The target was methionine--tRNA ligase, the enzyme that attaches methionine to its tRNA; the sequence used may represent a single domain. The site combined short strands with lysine-rich loops, placing hydrophobic side chains next to exposed backbone groups.

Target sequence: MANKEIIEISEFAKLDLRIGKIENAERIKGSKKLIKLDVDVGNEMRQMVAGIAEDYNPEDLIGELIPVLTNLKPVKLMGVESQGMILAVEVNGKPILLHPDREAPAGSRIR

Starting minibinder, 92 residues: GYEILEYEAITILVEFLEEVIGPEKASEVGGILYDELMSSEIVILGRILSNPRSKQKKELKKLVEKVAEESEDDEEAVRKVVELVIEFLKEQ

Predicted complex (target, then binder):
């Protein structure tokens, strides 16, 4: 099985990883899998699109703390712009969300 | 070996489609394919499209261009491009 190449710590340092707080979540009309998230990343609100709708109900997501990568080039899906990516565990093609083991302010850095 | 994340793969797909059918149709096709394809199929598609020298990428580009040109409106173009990509993957 192929492994990704070894990288320098300076490449990892390019990632702007933070704890975000989900302030709003709603299913994207016309999609079975996509949820639009409004995520507080400490200094601003970010809109993100995540393929978690089959496994999570939007109302259960509000208030949750999640790890996010904030410095990605935006992509638009179903007319909705995604301004970052949530980080999740993938098991058999299904997402499992990650949360800090205790409270952390929105925008807290991940290292 | 070469391994690619699902998010990376869908981003590559949408960017490829934007160049051929424009951002609005690309966004819609990408979302529908995300719904319809398994994660493994999305990854395969991303691998094909990430290689600028890929014969499969060049072939798919020509097919998408043809379908989009022959379509009467955006809704038809979106539907036909979705069908085309799914059928293309079956042949890979």

The binder initially engaged the site through two helices. Helix 1 lay against target L72, K73, V75 and M85, while helix 2 reached from target K76, M78 and G79 to G51 and the S31–L34 loop. All structures and all gains or losses in binding described here were computed, and none was checked by experiment. Each round altered the parent, meaning the best design up to that point, and substitution positions always refer to the binder.

Round 1 combined G to Y at position 1, S to W at position 27 and G to V at position 31. Binder S27 had rested on target K76 and hydrogen-bonded to the backbone of M78 and G79. The glycines had only grazed the target, at A2 for position 1 and at L34, L77 and M78 for position 31. The variant scored far below the parent, and no reliable pose emerged. Larger side chains on helix 2 may have prevented its close approach, although no substitution was tested alone.

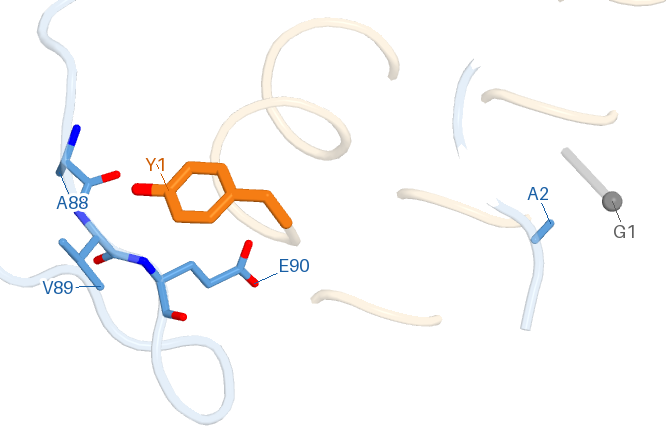
G to Y at position 1, overlaid on the parent's pose, with the old residue gray, the new one orange and target A2, A88, V89 and E90 blue. In every panel, a dashed line is a polar contact in that particular model; the text goes by what most predictions agree on, which may be fewer bonds.

Round 2 changed Y to Q at position 34, where the tyrosine had lain against target K33, L34 and G51. The modelled interface deteriorated. Glutamine kept the backbone hydrogen bond to target K33 but packed only against L34, suggesting that the broad aromatic ring covered this patch better than a flexible amide.

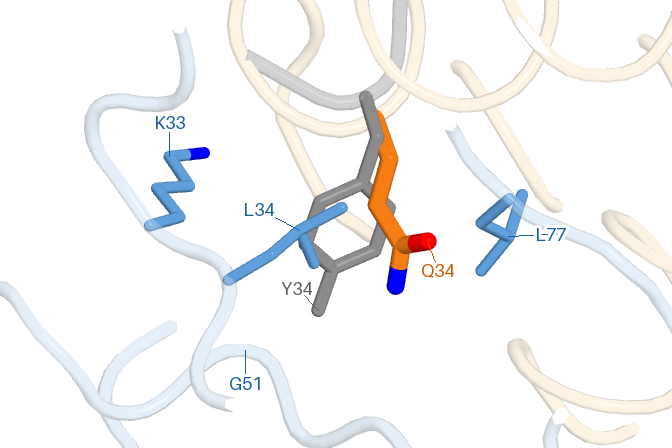
Y to Q at position 34, beside target K33, L34, G51 and L77.

In round 3, L to S at position 5 replaced a loop leucine that had just brushed target K4. The substitution was predicted to be neutral. Serine made no lasting contact. Elsewhere, binder I10 met target L77, while binder Y7 left target L72 and binder E15 lost its salt bridge to target K73. The leucine apparently contributed little in this parent, which was retained.

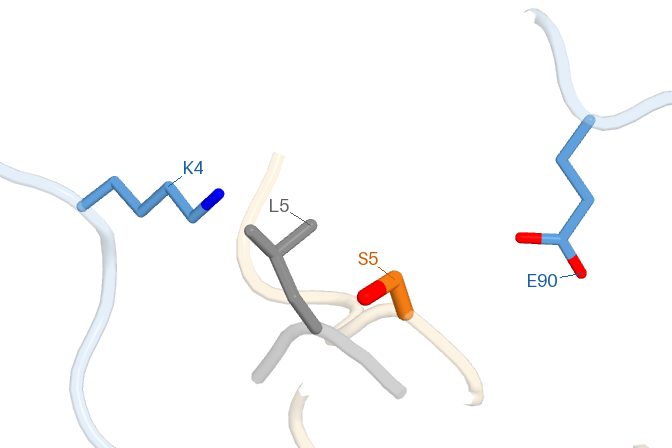
L to S at position 5, near target K4 and E90.

Round 4 introduced Y to I at position 7 in helix 1, where the ring had contacted target L72, V75 and M85. The result was a poorer predicted binder. Isoleucine reached only M85, and new packing of binder T11 against target V75 did not compensate. Hydrophobicity alone seemed insufficient, perhaps because the short, branched side chain could not span the patch.

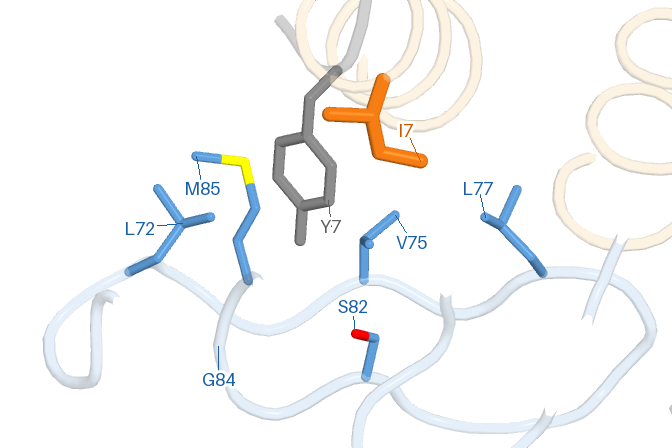
Y to I at position 7, among target L72, V75, L77 and M85.

Round 5 combined E to K at position 3, Y to F at position 7 and E to L at position 36. The glutamates had lightly touched target A2 and K4, and target K32, respectively; the tyrosine had occupied the patch just described. This design scored below the parent. Binder K3 met target E90, binder F7 shifted to target V49 and L77, and binder L36 found no stable partner. Losing the hydroxyl may have repositioned the ring, but its share of the decline was unresolved.

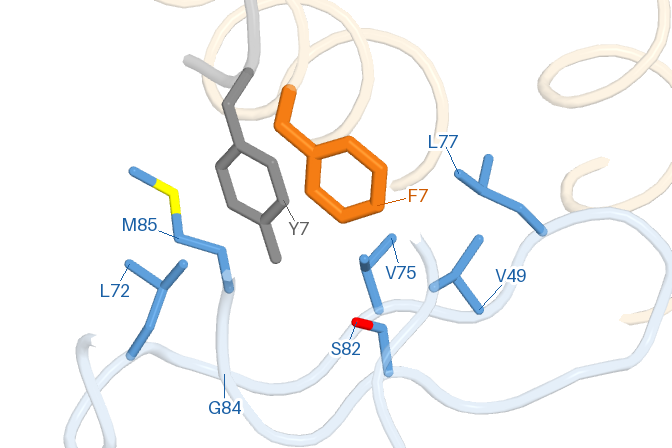
Y to F at position 7, with target V49, L72, V75, L77 and M85.

Round 6 tested L to K at position 5, I to M at position 32 and L to R at position 37. The first two residues had skimmed target K4 and M78, respectively, and the backbone of the third had hydrogen-bonded to target K33. The set was predicted to be deleterious. Binder M32 packed against target M78, and binder R37 bonded to the backbone of target G51 and G93 but sat close to the positively charged K33. Binder Y34 also lost its hold on target K33 and G51. Repulsion and this disturbance plausibly outweighed the gains.

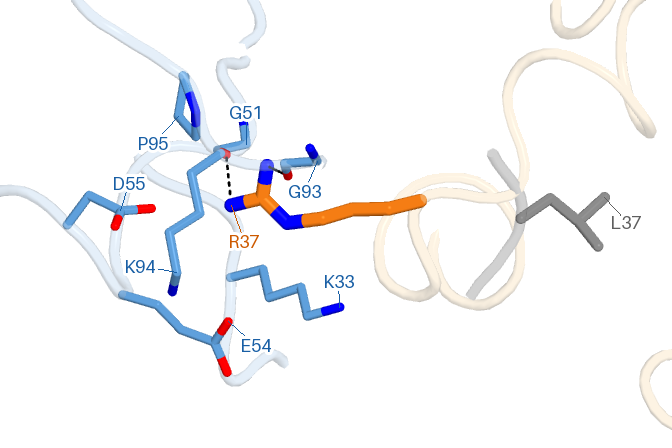
L to R at position 37, with the parent overlaid on the new pose near target K33, G51 and G93.

Round 7 changed E to W at position 3, previously in glancing contact with target A2 and K4. The variant scored about level with the parent and was not kept. Tryptophan lay against target M85, binder Y7 bonded to the backbone of target S82, and binder T11 met target V75. Why these additions brought no benefit was unclear.

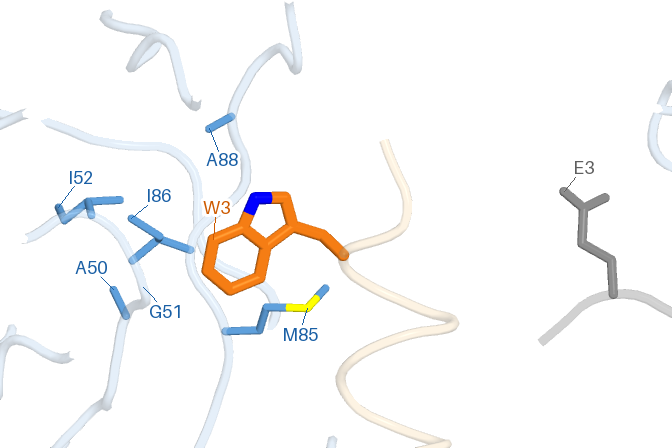
E to W at position 3, with the parent overlaid on the new pose near target A50, M85 and A88.

In round 8, V to P at position 14 replaced a helix 1 residue that had rested on target V75. By the model, the variant was far less likely to bind, and it could not be placed with confidence. Proline lacks the amide hydrogen needed for helical hydrogen bonding, so it probably distorted the helix as well as removing the valine contact.

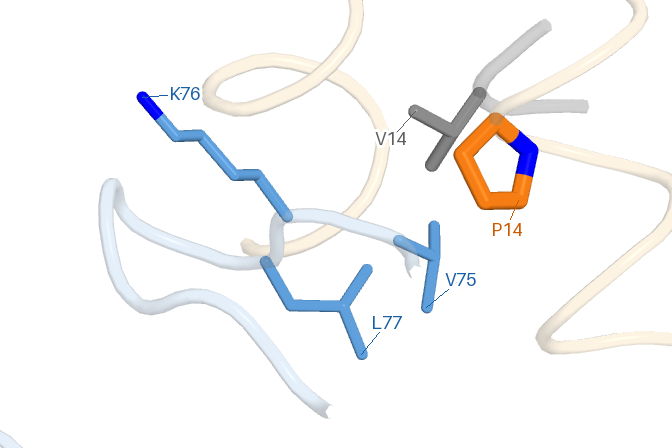
V to P at position 14, beside target V75, K76 and L77.

Round 9 brought together L to D at position 5, Y to I at position 7 and E to R at position 36. The tyrosine had covered target L72, V75 and M85, whereas the leucine and glutamate had scarcely reached target K4 and K32. The modelled interface deteriorated. Binder I7 again retained only target M85, and neither new charged residue engaged steadily. Given round 4, removal of the tyrosine could account for the result.

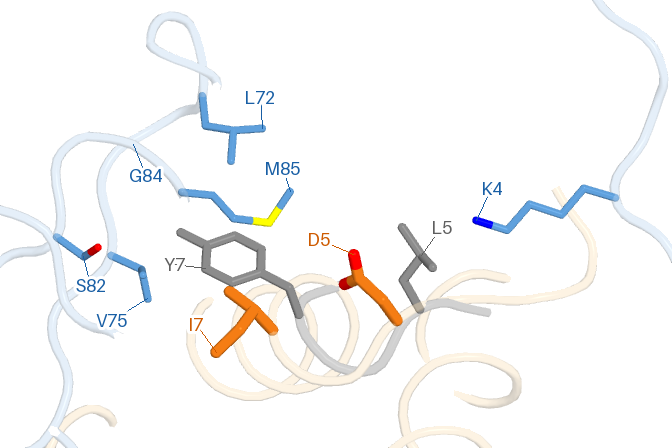
Y to I at position 7 and L to D at position 5, with target K4, L72, V75 and M85.

Round 10 changed E to Y at position 15, where the glutamate had formed a salt bridge with target K73. The modelled interface improved, and this variant became the parent. Tyrosine packed along target K73, P74 and V75 and hydrogen-bonded to the backbone of K73 and P74. Binder T11 gained contact with target V75, while binder Y7 left target L72. A ring that covered nonpolar surface while bonding to backbone probably offered more than a solvent-exposed charge pair.

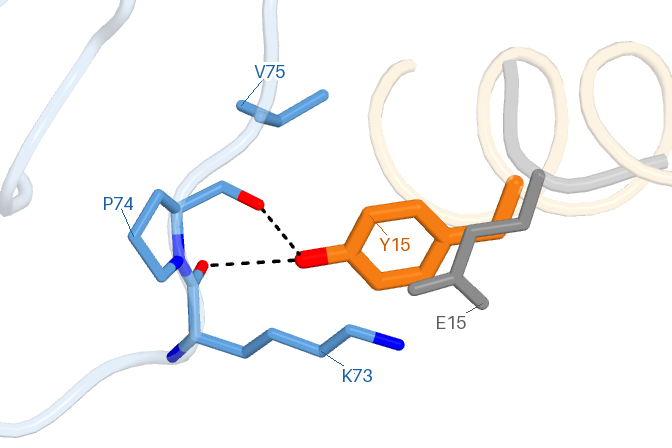
E to Y at position 15, beside target K73, P74 and V75.

Round 11 combined Y to W at position 15, I to L at position 32 and D to Y at position 35. The tyrosine had held target K73–V75, and the isoleucine had grazed target M78. The aspartate had hydrogen-bonded to target S31 and the backbone of K32 and K33. The design was a much poorer predicted binder, with no dependable pose. A small carboxylate suits a loop's backbone amides, so its loss was a plausible cause, as was the bulkier ring at position 15.

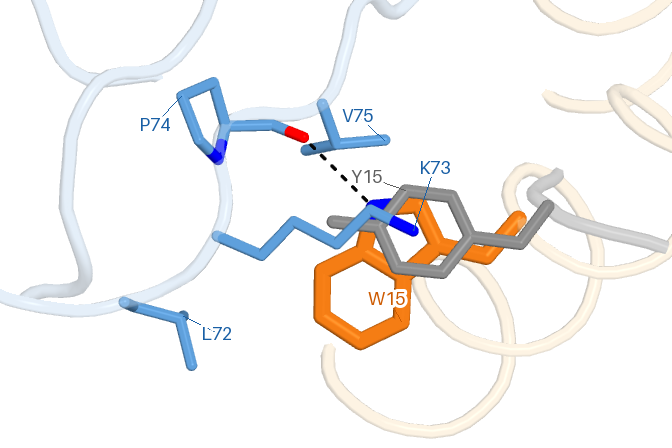
Y to W at position 15, near target L72, K73, P74 and V75.

Round 12 tested E to D at position 8, Y to H at position 15 and I to Y at position 32. The glutamate and isoleucine had made marginal contact with target K4 and M78, while the tyrosine had engaged target K73–V75. The combination was predicted to be strongly deleterious, and the pose shifted. Binder H15 still touched target K73 and V75 but lacked the backbone hydrogen bonds. Binder D8 and Y32 met target M85 and M78, respectively, while binder Y34 and L37 lost contacts with target K33. Either the shorter ring or added bulk on helix 2 may have unsettled the fit.

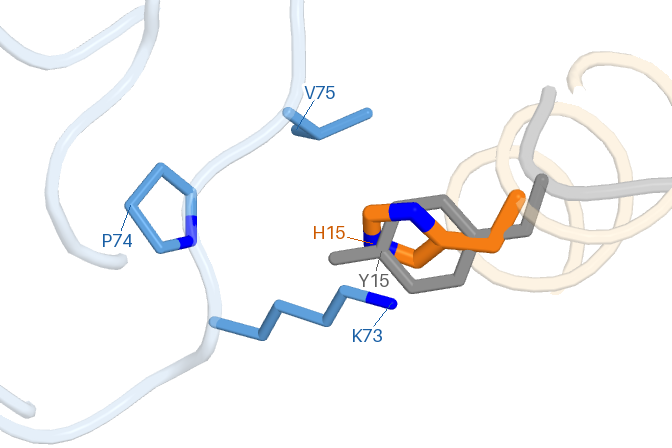
Y to H at position 15, with target K73, P74 and V75.

In round 13, G to S at position 1 altered a terminus that had made no persistent target contact. Predicted binding was essentially unchanged, and the parent stayed. Serine only brushed target N3, consistent with a peripheral role, although binder I10 gained packing against target L77.

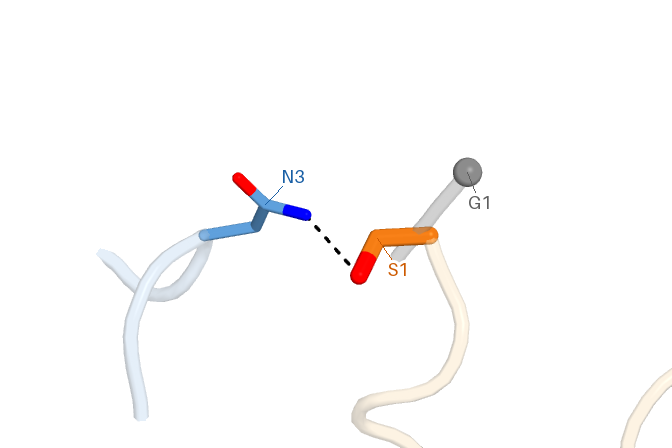
G to S at position 1, near target N3.

Round 14 combined E to S at position 3, V to A at position 14 and Y to E at position 15. The glutamate had skimmed target M1 and K4, the valine had contacted target V75, and the tyrosine had covered target K73–V75. The variant scored far below the parent. Binder E15 restored the salt bridge to target K73, but binder A14 hardly reached V75, and binder S3 only grazed target M85 and E90. Reversing round 10 probably explained part of the loss, with thinner packing at position 14 perhaps adding to it.

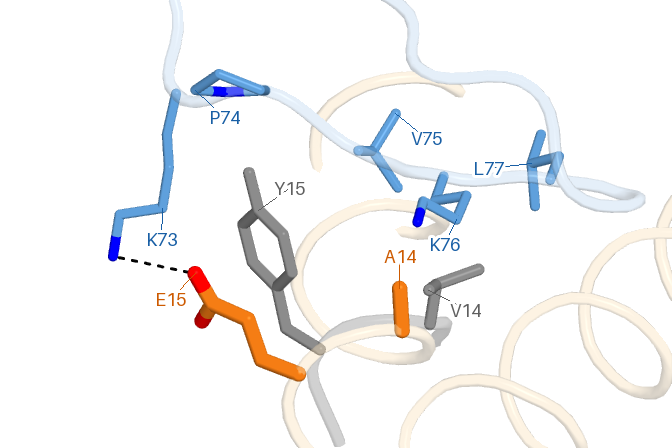
Y to E at position 15 and V to A at position 14, along target K73–L77.

Round 15 introduced E to N at position 6, T to V at position 11 and E to K at position 65. Only the threonine had made a steady contact, with target V75. The variant was a better predicted binder, and all three substitutions were carried forward. Binder N6 packed against target E90 and G93 and used its backbone to hydrogen-bond to E90, which binder L5 now also touched. Binder Y7 exchanged hydrogen bonds with target S82 and G84 for bonding to the V49 backbone and packing against A50, while binder Y15 lost its bond to target P74.

Removing a negative charge may have eased the approach to target E90, and valine offered target V75 a more hydrophobic partner, but these effects were not separated. Binder K65, in helix 4, made no steady contact.

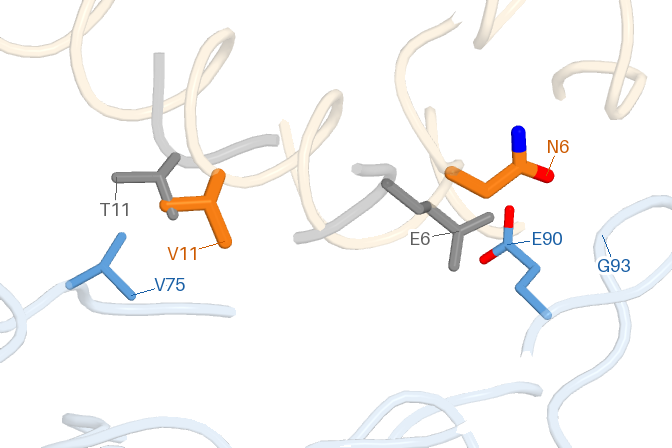
E to N at position 6 and T to V at position 11, with target V75, E90 and G93.

Round 16 tested Y to W at position 7, Y to E at position 15 and S to P at position 39. Binder Y7 had bonded to target V49 and contacted A50, L77 and M85; binder Y15 had held target K73 and V75; the serine had brushed target N92 and G93. The modelled interface deteriorated sharply. Tryptophan packed broadly, adding target L34, but lost the hydrogen bond, and proline met target G93. Glutamate scarcely reached target K73, making position 15 a likely contributor and leaving the tryptophan's own effect uncertain.

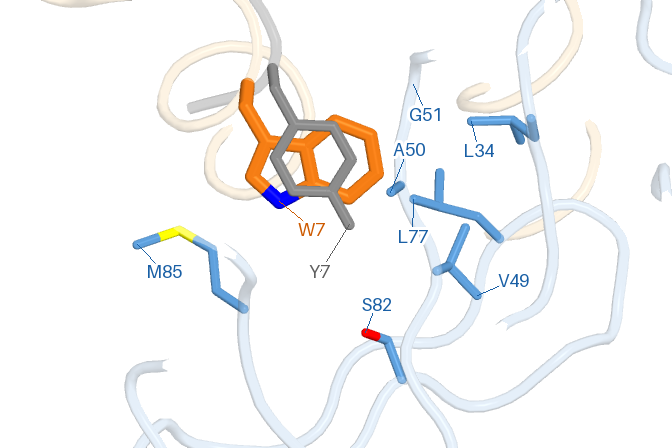
Y to W at position 7, among target L34, V49, A50, L77 and M85.

Round 17 combined G to L at position 1, L to K at position 5 and Y to V at position 15. The glycine had grazed target A2, the leucine had rested on target E90, and the tyrosine had engaged target K73 and V75. The model rated this design much less likely to bind. Valine made no lasting contact, binder L1 and K5 only brushed target N3 and E90, and binder N6 disengaged from E90. Weakening both ends of the helix 1 contact surface was a likely explanation.

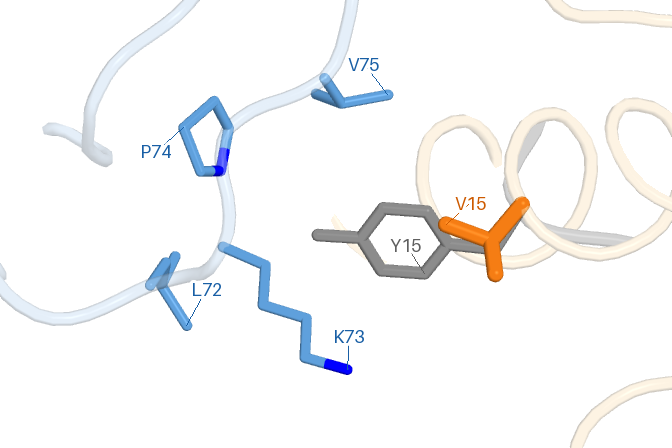
Y to V at position 15, near target L72, K73, P74 and V75.

Round 18 changed Y to R at position 2, L to N at position 5 and V to T at position 11. These residues had packed against target K4, E90 and V75, respectively. The substitutions were predicted to be deleterious. Threonine kept the V75 contact, but arginine left K4, possibly through charge repulsion, and asparagine only skimmed target M85. Binder N6 lost target E90, and binder Y7 returned from target V49 to hydrogen bonds with S82 and G84, suggesting that the arrangement gained in round 15 had come undone.

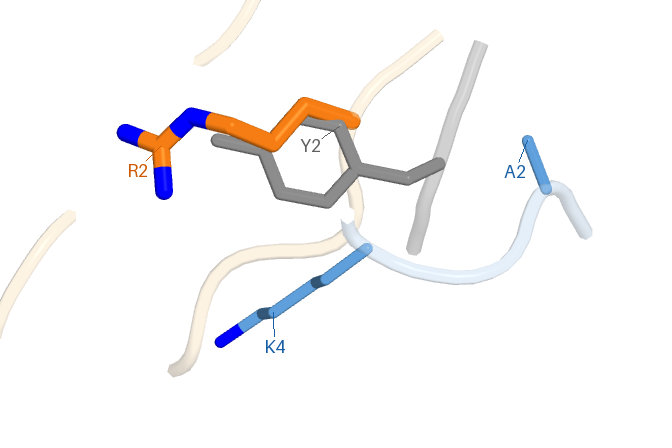
Y to R at position 2, near target A2 and K4.

The best design came from round 15 and carried E to N at position 6, T to V at position 11, E to Y at position 15 and E to K at position 65. It scored far above the starting design, with a confidently predicted interface.

Final sequence: GYEILNYEAIVILVYFLEEVIGPEKASEVGGILYDELMSSEIVILGRILSNPRSKQKKELKKLVKKVAEESEDDEEAVRKVVELVIEFLKEQ

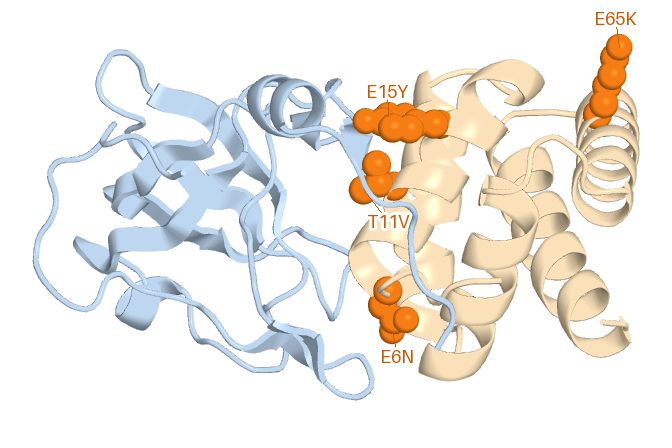
The final complex, with the target pale blue, the binder pale orange and side chains differing from the start as orange spheres.

Overall, the predictions favored a binder that paired nonpolar packing with hydrogen bonds to the target backbone. Single substitutions supported tyrosine at binder position 15 against target K73–V75, at position 7 in the hydrophobic patch around target M85, and at position 34 over target K33, L34 and G51. Less directly, they and the combined substitutions pointed to an intact helix 1 with valines at positions 11 and 14 against target V75, and to leucine at position 5 and a neutral asparagine at position 6 beside target E90. On helix 2, the best model kept a small serine at position 27 against the backbone of target M78 and G79, aspartate at position 35 against the target S31–K33 loop, and glutamate at position 24 paired with target K76.

The predictions disfavored proline within helix 1 and smaller replacements for the three central tyrosines. On the weaker evidence of combined substitutions, they also argued against added bulk at positions 27, 31 and 35, and against positive charge beside target K4 or K33.